Q: The target is the FtsK gamma domain-containing protein from Paenibacillus.

Target sequence: MNEITQEYIDDSIKKANGIYDEIVGKAKSNGVIYVEWVMRTFSVNWYGASYVIERMEDEGLCGSWQKEGYRKMF

Starting nanobody, numbered sequentially along the chain: QVQLQESGGGLVQPGGSLRLSCAASGFLVSRHWMSWVRQAPGEGREWVSSITIFSGSAYYADSVKGRFTIARDNVKNTLYLLMDSLKSDDTAVYYCARFDPLTLTTSWGQGTQVTVSS

Predicted structure:
Amino acid sequence: MNEITQEYIDDSIKKANGIYDEIVGKAKSNGVIYVEWVMRTFSVNWYGASYVIERMEDEGLCGSWQKEGYRKMF
Amino acid sequence: QVQLQESGGGLVQPGGSLRLSCAASGFLVSRHWMSWVRQAPGEGREWVSSITIFSGSAYYADSVKGRFTIARDNVKNTLYLLMDSLKSDDTAVYYCARFDPLTLTTSWGQGTQVTVSS
């Protein structure tokens, strides 16, 4: 059973942050962003995908989370 | 041995306030997407609120927006739901929910009953 450690989370974030601009660019073309799409499209795990999406919201690049599981790109 | 234990429910008059608690063990609330959901008698479960991991942004169902506040205390490893301006429609069992990003599954506590009646 895998334990979720801070090191695991930090490594996940580092990988996704390293390609942040690429993720933003493709997300703008897609019109919406959601965690599964980021995970599949960029081969990052849930923490990495979740982190960059939260970062985009903080930077005003996407809207808030919807209960249907997606965010609108701006 | 993941456990979620909700408490703080009770009987309250309309306009009243309650604070629900969810004591977590076997995992850190700071490392998981955490939510409150509720279930009224004879109804399905309704999402109430969620809190993000990194930014701490909070999201609310339209029916509770402006009245409820989700918060976490990482020292006590506890999730809270502060409920103000309670209405009869808020009567439900409230569940704390933990999303597990390794298995992509959600686990729930036993729930705590909130009853709003005059």

A: All structures and outcomes here come from a prediction model rather than from measurement, so real binding may differ.

Q: What does Y59→F do in the binder's CDR2?

A: It makes the nanobody less likely to bind, by the model. Y59 hydrogen-bonds to the target's E57 and R71 and rests against its S64 and W65. Phenylalanine keeps the ring but lacks the hydroxyl, so lost hydrogen bonding is a plausible cause, though the variant cannot be placed reliably on the target. The starting design remains the baseline.

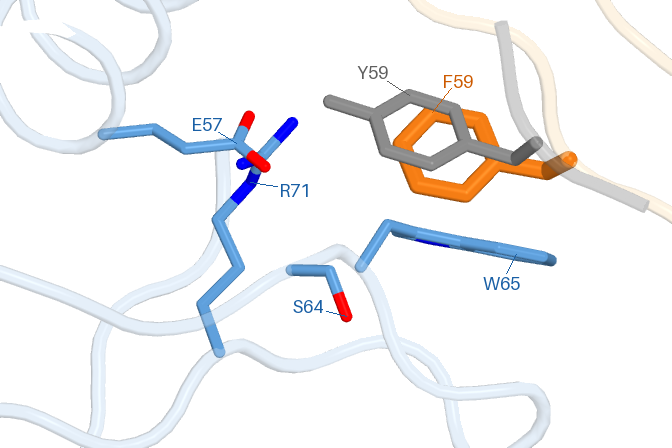
Y59→F beside target E57, S64, W65 and R71, with the old side chain gray, the new one orange and the target's residues blue. Dashes in these pictures mark polar contacts in a single prediction; the discussion ignores those that don't recur across predictions.

Q: What about L104→V, in CDR3?

A: Predicted affinity is essentially unchanged, and leucine stays. L104 only grazes the target's W46, and the shorter valine makes no consistent contact, so there seems to be little to lose.

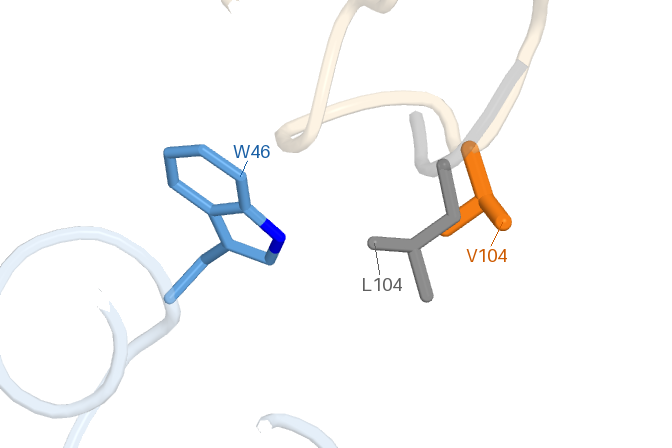
L104→V shown with target W46.

Q: And P101→L, in the same loop?

A: That variant scores far below the baseline. The binder's compact proline sits against target I4, W46 and Y47. With leucine, the model finds no dependable arrangement of the complex, so the new contacts are unknown. A longer, branched side chain may simply not fit beside those two aromatic rings.

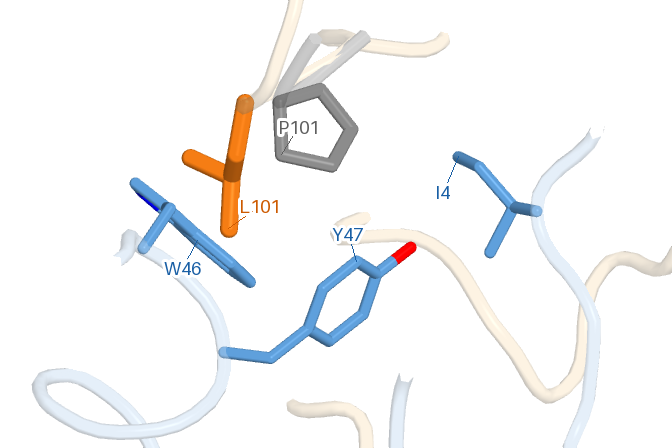
P101→L laid onto the baseline's pose, with target I4, W46 and Y47.

Q: How does S55→Y in CDR2 fare?

A: It is expected to enhance affinity, and it becomes the baseline. Serine hydrogen-bonds to the target's E54 through both its side chain and its backbone. Tyrosine keeps the backbone bond and lies against Y51, E54, R55 and D58 on a target helix, while the binder's I53 gains a backbone hydrogen bond to E54. Even charged side chains have carbon stems that a ring can rest on, and this broader contact probably outweighs the lost serine bond.

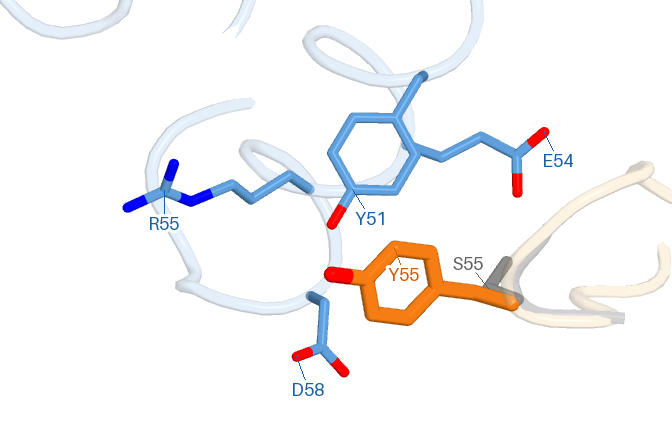
S55→Y with target Y51, E54, R55 and D58.

Q: With Y55 in place, what happens with Y59→N?

A: The variant scores about level with the baseline, so Y59 is retained. Asparagine gives up tyrosine's contacts, including the hydrogen bonds to target E57 and R71, and bonds to the backbone of target W65 instead. Binder H32 also loses its contact with target I4, and binder I53 with target Y47. Taken with the phenylalanine result, this suggests that hydrogen bonding matters more here than a ring does.

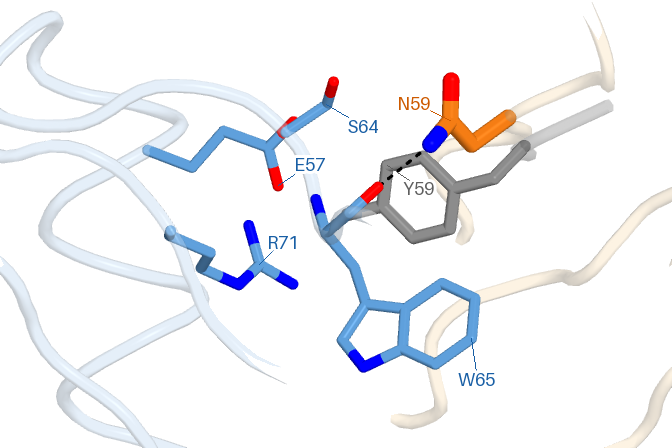
Y59→N with target E57, S64, W65 and R71.

Q: What does P101→M do in CDR3?

A: Predicted affinity decreases sharply. Of proline's three target partners, I4, W46 and Y47, methionine keeps only W46, and the binder's H32 no longer touches I4. Methionine is flexible and unbranched, yet it fares badly as leucine does, which points to size as the likely problem.

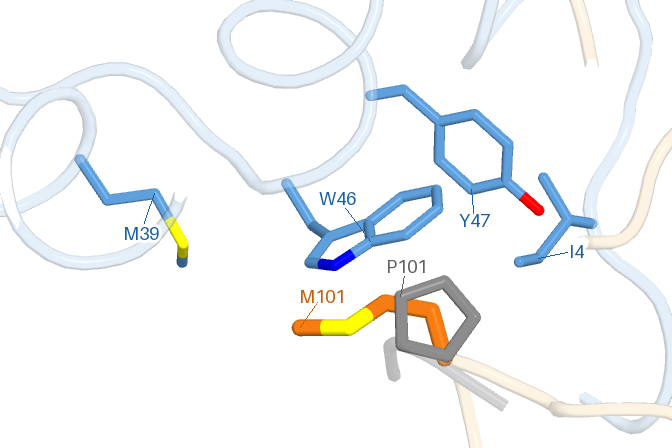
P101→M with target I4, M39, W46 and Y47.

Q: How about S50→G in the binder's CDR2?

A: This edit is predicted to diminish binding. Neither residue makes a lasting contact with the target, so direct contacts don't explain it. Elsewhere, binder H32 loses its hold on target I4, and binder I53 on target Y47. Serine may help support the shape of the binding surface.

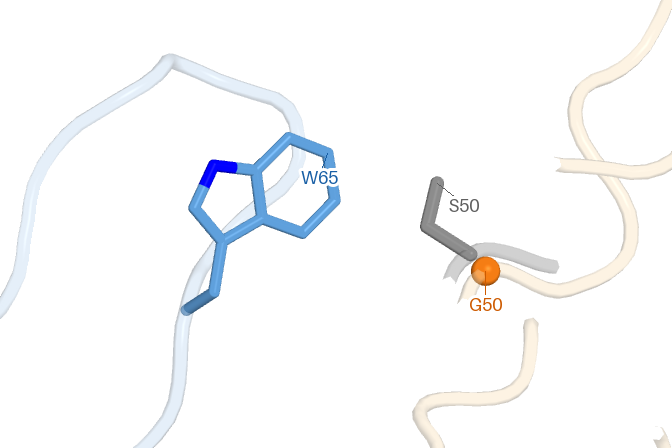
The binder's S50→G edit, shown with target W65.

Q: What is the effect of Y55→L?

A: It scores below the baseline. Leucine preserves the backbone hydrogen bond to target E54 and still touches E54 and D58, but loses the target's Y51 and R55. Being hydrophobic is apparently not enough to replace a long, flat ring.

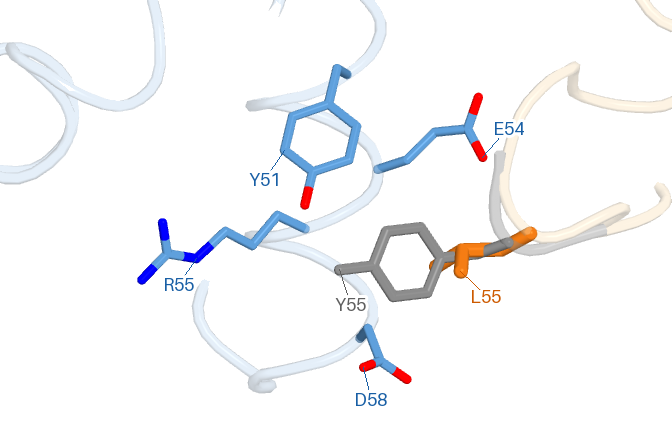
Y55→L with target Y51, E54, R55 and D58.

Q: And Y55→T?

A: Threonine is expected to reduce affinity, so tyrosine stays. Like the original serine, it forms a side-chain hydrogen bond to target E54, but it leaves the target's Y51, R55 and D58 untouched. Neither that bond nor a new contact between binder L102 and target N2 seems to make up for the smaller footprint.

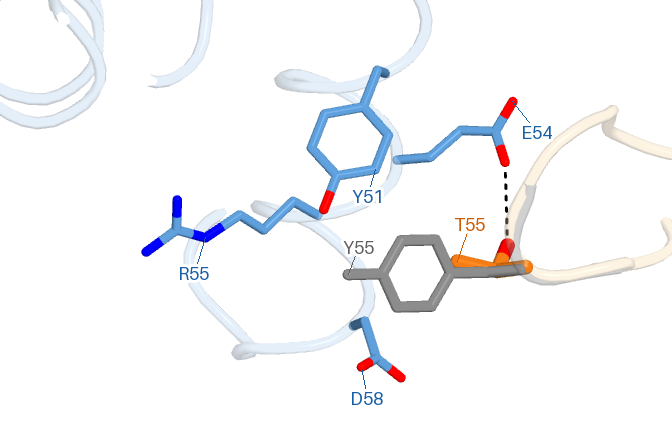
Y55→T with target Y51, E54, R55 and D58.

Q: What comes of T52→K, also in CDR2?

A: The nanobody is much less likely to bind, by the model. Threonine both touches and hydrogen-bonds to target E54. Lysine keeps the touch but loses the bond, forming a salt bridge with target E57, while binder Y55 gains a hydrogen bond to target Y51. A positive charge looks well matched to this acidic patch, but a long, mobile side chain is probably a poor substitute for threonine's short link to E54.

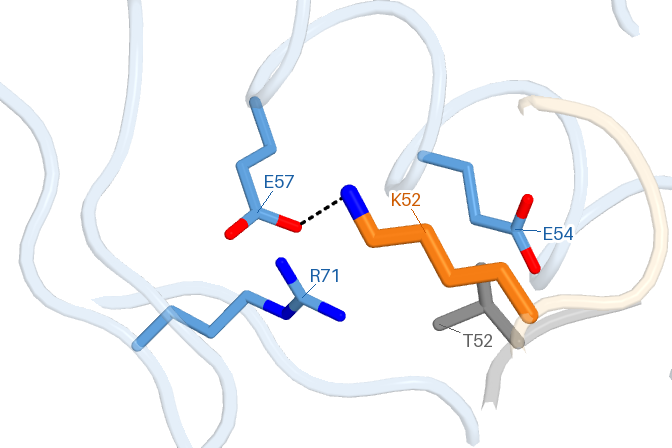
T52→K with target E54, E57 and R71.

Q: How does the binder's F54→Q compare, in that same loop?

A: It scores far below the baseline. F54 nestles among target I9, I13, Y47, S50, Y51 and E54, and its backbone hydrogen-bonds to E54. The glutamine variant has no trustworthy modelled position, but a polar amide would presumably be a poor match for this largely hydrophobic pocket.

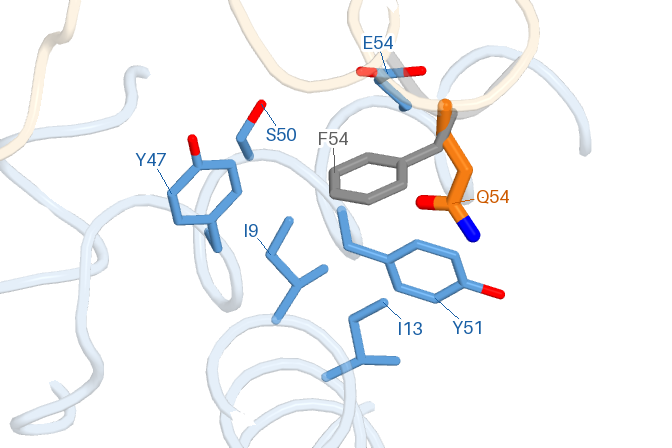
F54→Q laid onto the baseline's pose, with target I9, I13, Y47, S50, Y51 and E54.

Q: And F54→R?

A: Predicted affinity decreases steeply, and again the model cannot settle on how the proteins meet. Arginine could in principle pair with the target's nearby acidic residues, but it would bring a charge to a site where phenylalanine meets isoleucines and tyrosines. Both edits suggest that this site prefers a nonpolar ring, and F54 stays.

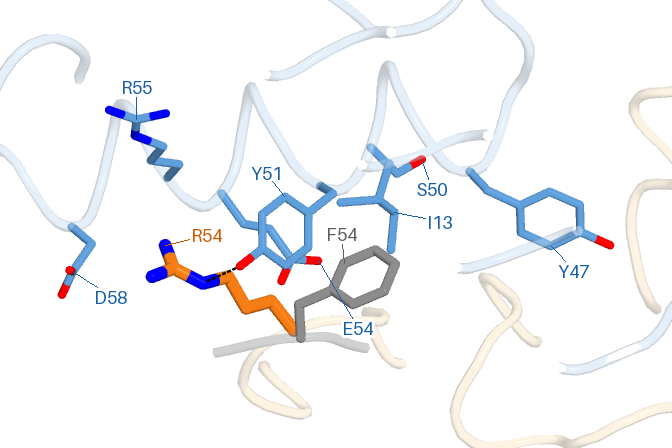
F54→R with target I13, Y47, S50, Y51, E54, R55 and D58.

Q: Back in CDR3, what does P101→G do?

A: It is predicted to boost binding greatly, and it joins Y55 in the baseline. Glycine only brushes target W46 and Y47 and gives up proline's contact with I4. The gains appear in the binder's CDR1: H32 and the backbone of L28 both hydrogen-bond to target E3, and R31 settles against target I4 as H32 leaves it.

Removing bulk, or proline's backbone constraint, may let the target's N-terminal loop sit more favorably against CDR1. That fits the poor results with leucine and methionine, and shows how a residue can help while making fewer contacts itself.

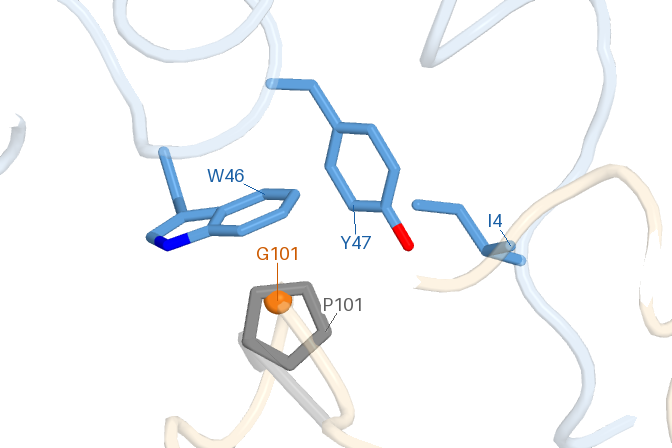
P101→G with target I4, W46 and Y47.

Q: What about F27→Y, in CDR1?

A: The variant is about as likely to bind as the baseline, by the model, and F27 is kept. Either ring lies against target E3, and the added hydroxyl gains no hydrogen bond to the target. The binder's H32 loses its packing against E3 and its R98 loses a salt bridge to the same residue. The contacts don't explain why those losses cost so little.

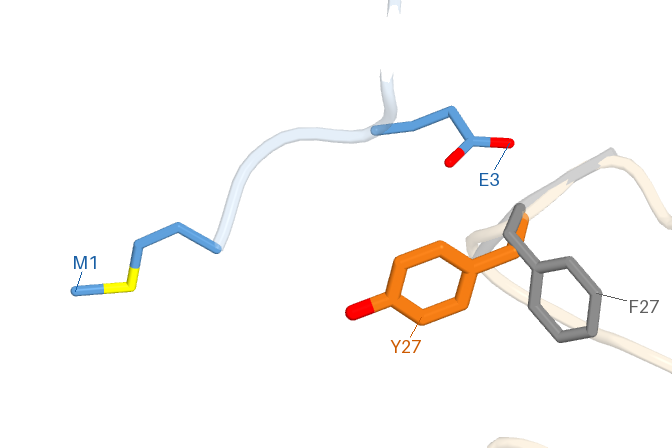
F27→Y with target M1 and E3.

Q: How does Y55→H fare in CDR2?

A: Histidine is expected to reduce affinity. It keeps the backbone bond to target E54, touches E54 and D58, and adds a hydrogen bond to D58. However, the smaller ring misses the target's Y51 and R55, as serine, leucine and threonine do. Reaching those two residues is probably what sets tyrosine apart.

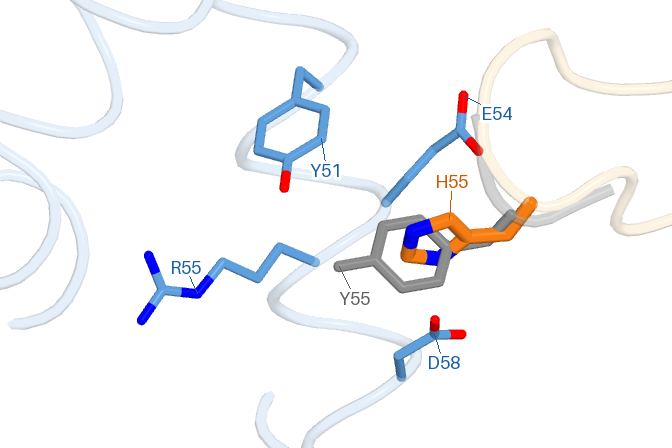
Y55→H with target Y51, E54, R55 and D58.

Q: And I53→V, in the same loop?

A: Predicted affinity increases, and the edit is carried forward. Valine, one carbon smaller, keeps the contact with target W46 and the backbone hydrogen bond to target E54, but no longer touches target Y47. The contacts alone don't account for the gain, though a smaller side chain might let its neighbors fit more comfortably.

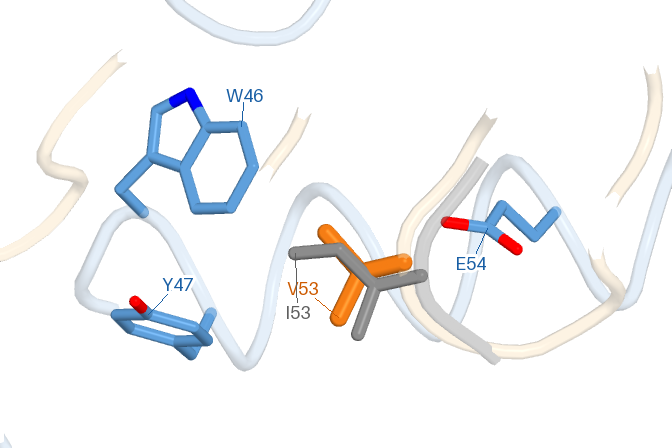
I53→V with target W46, Y47 and E54.

Q: Which design ranks highest overall?

A: The one carrying I53→V/S55→Y/P101→G. It scores far above the starting nanobody, and its interface is predicted with confidence.

Its sequence: QVQLQESGGGLVQPGGSLRLSCAASGFLVSRHWMSWVRQAPGEGREWVSSITVFYGSAYYADSVKGRFTIARDNVKNTLYLLMDSLKSDDTAVYYCARFDGLTLTTSWGQGTQVTVSS

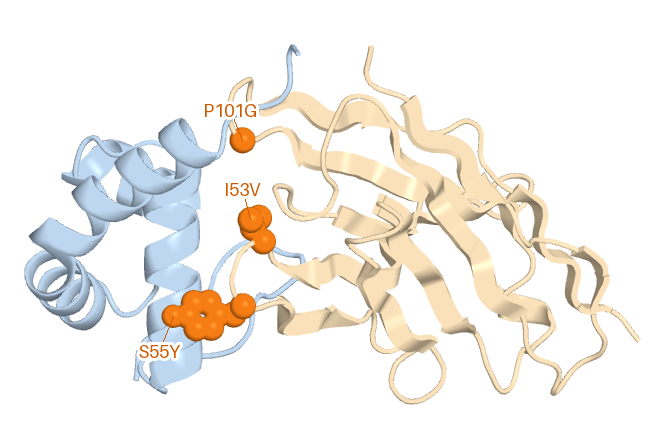
The whole final complex, with the target pale blue, the binder pale orange and the side chains that differ from the start as orange spheres.

Q: What does this target want from a binder?

A: The predictions favor a CDR2 built around the target's E54, which takes hydrogen bonds from the side chain of binder T52 and the backbone of positions 53 to 55. Within that loop, they favor short, polar threonine at 52, valine over isoleucine at 53, phenylalanine in the hydrophobic pocket at 54, and tyrosine lying along the helix at 55. Position 59 appears to need a side chain that can hydrogen-bond, with tyrosine and asparagine about equal.

In CDR3, glycine is preferred at 101, probably because it lets CDR1 engage the target's E3 and I4. In the highest-ranked model, binder F27, L28, H32 and R98 gather around E3, while R31 and L102 meet I4. The target's W46 is covered by binder W33, V53, F99 and L104, and its W65 by binder W33, W47 and Y59. Several of these positions are never varied, so their importance is inferred from contacts alone.

The predictions disfavor bulky side chains at binder position 101, polar or charged replacements for F54, lysine at 52, phenylalanine at 59, glycine at 50, and residues at 55 too small to span the target's Y51 and R55. An added salt bridge or hydrogen bond is not, by itself, a reason to expect tighter binding.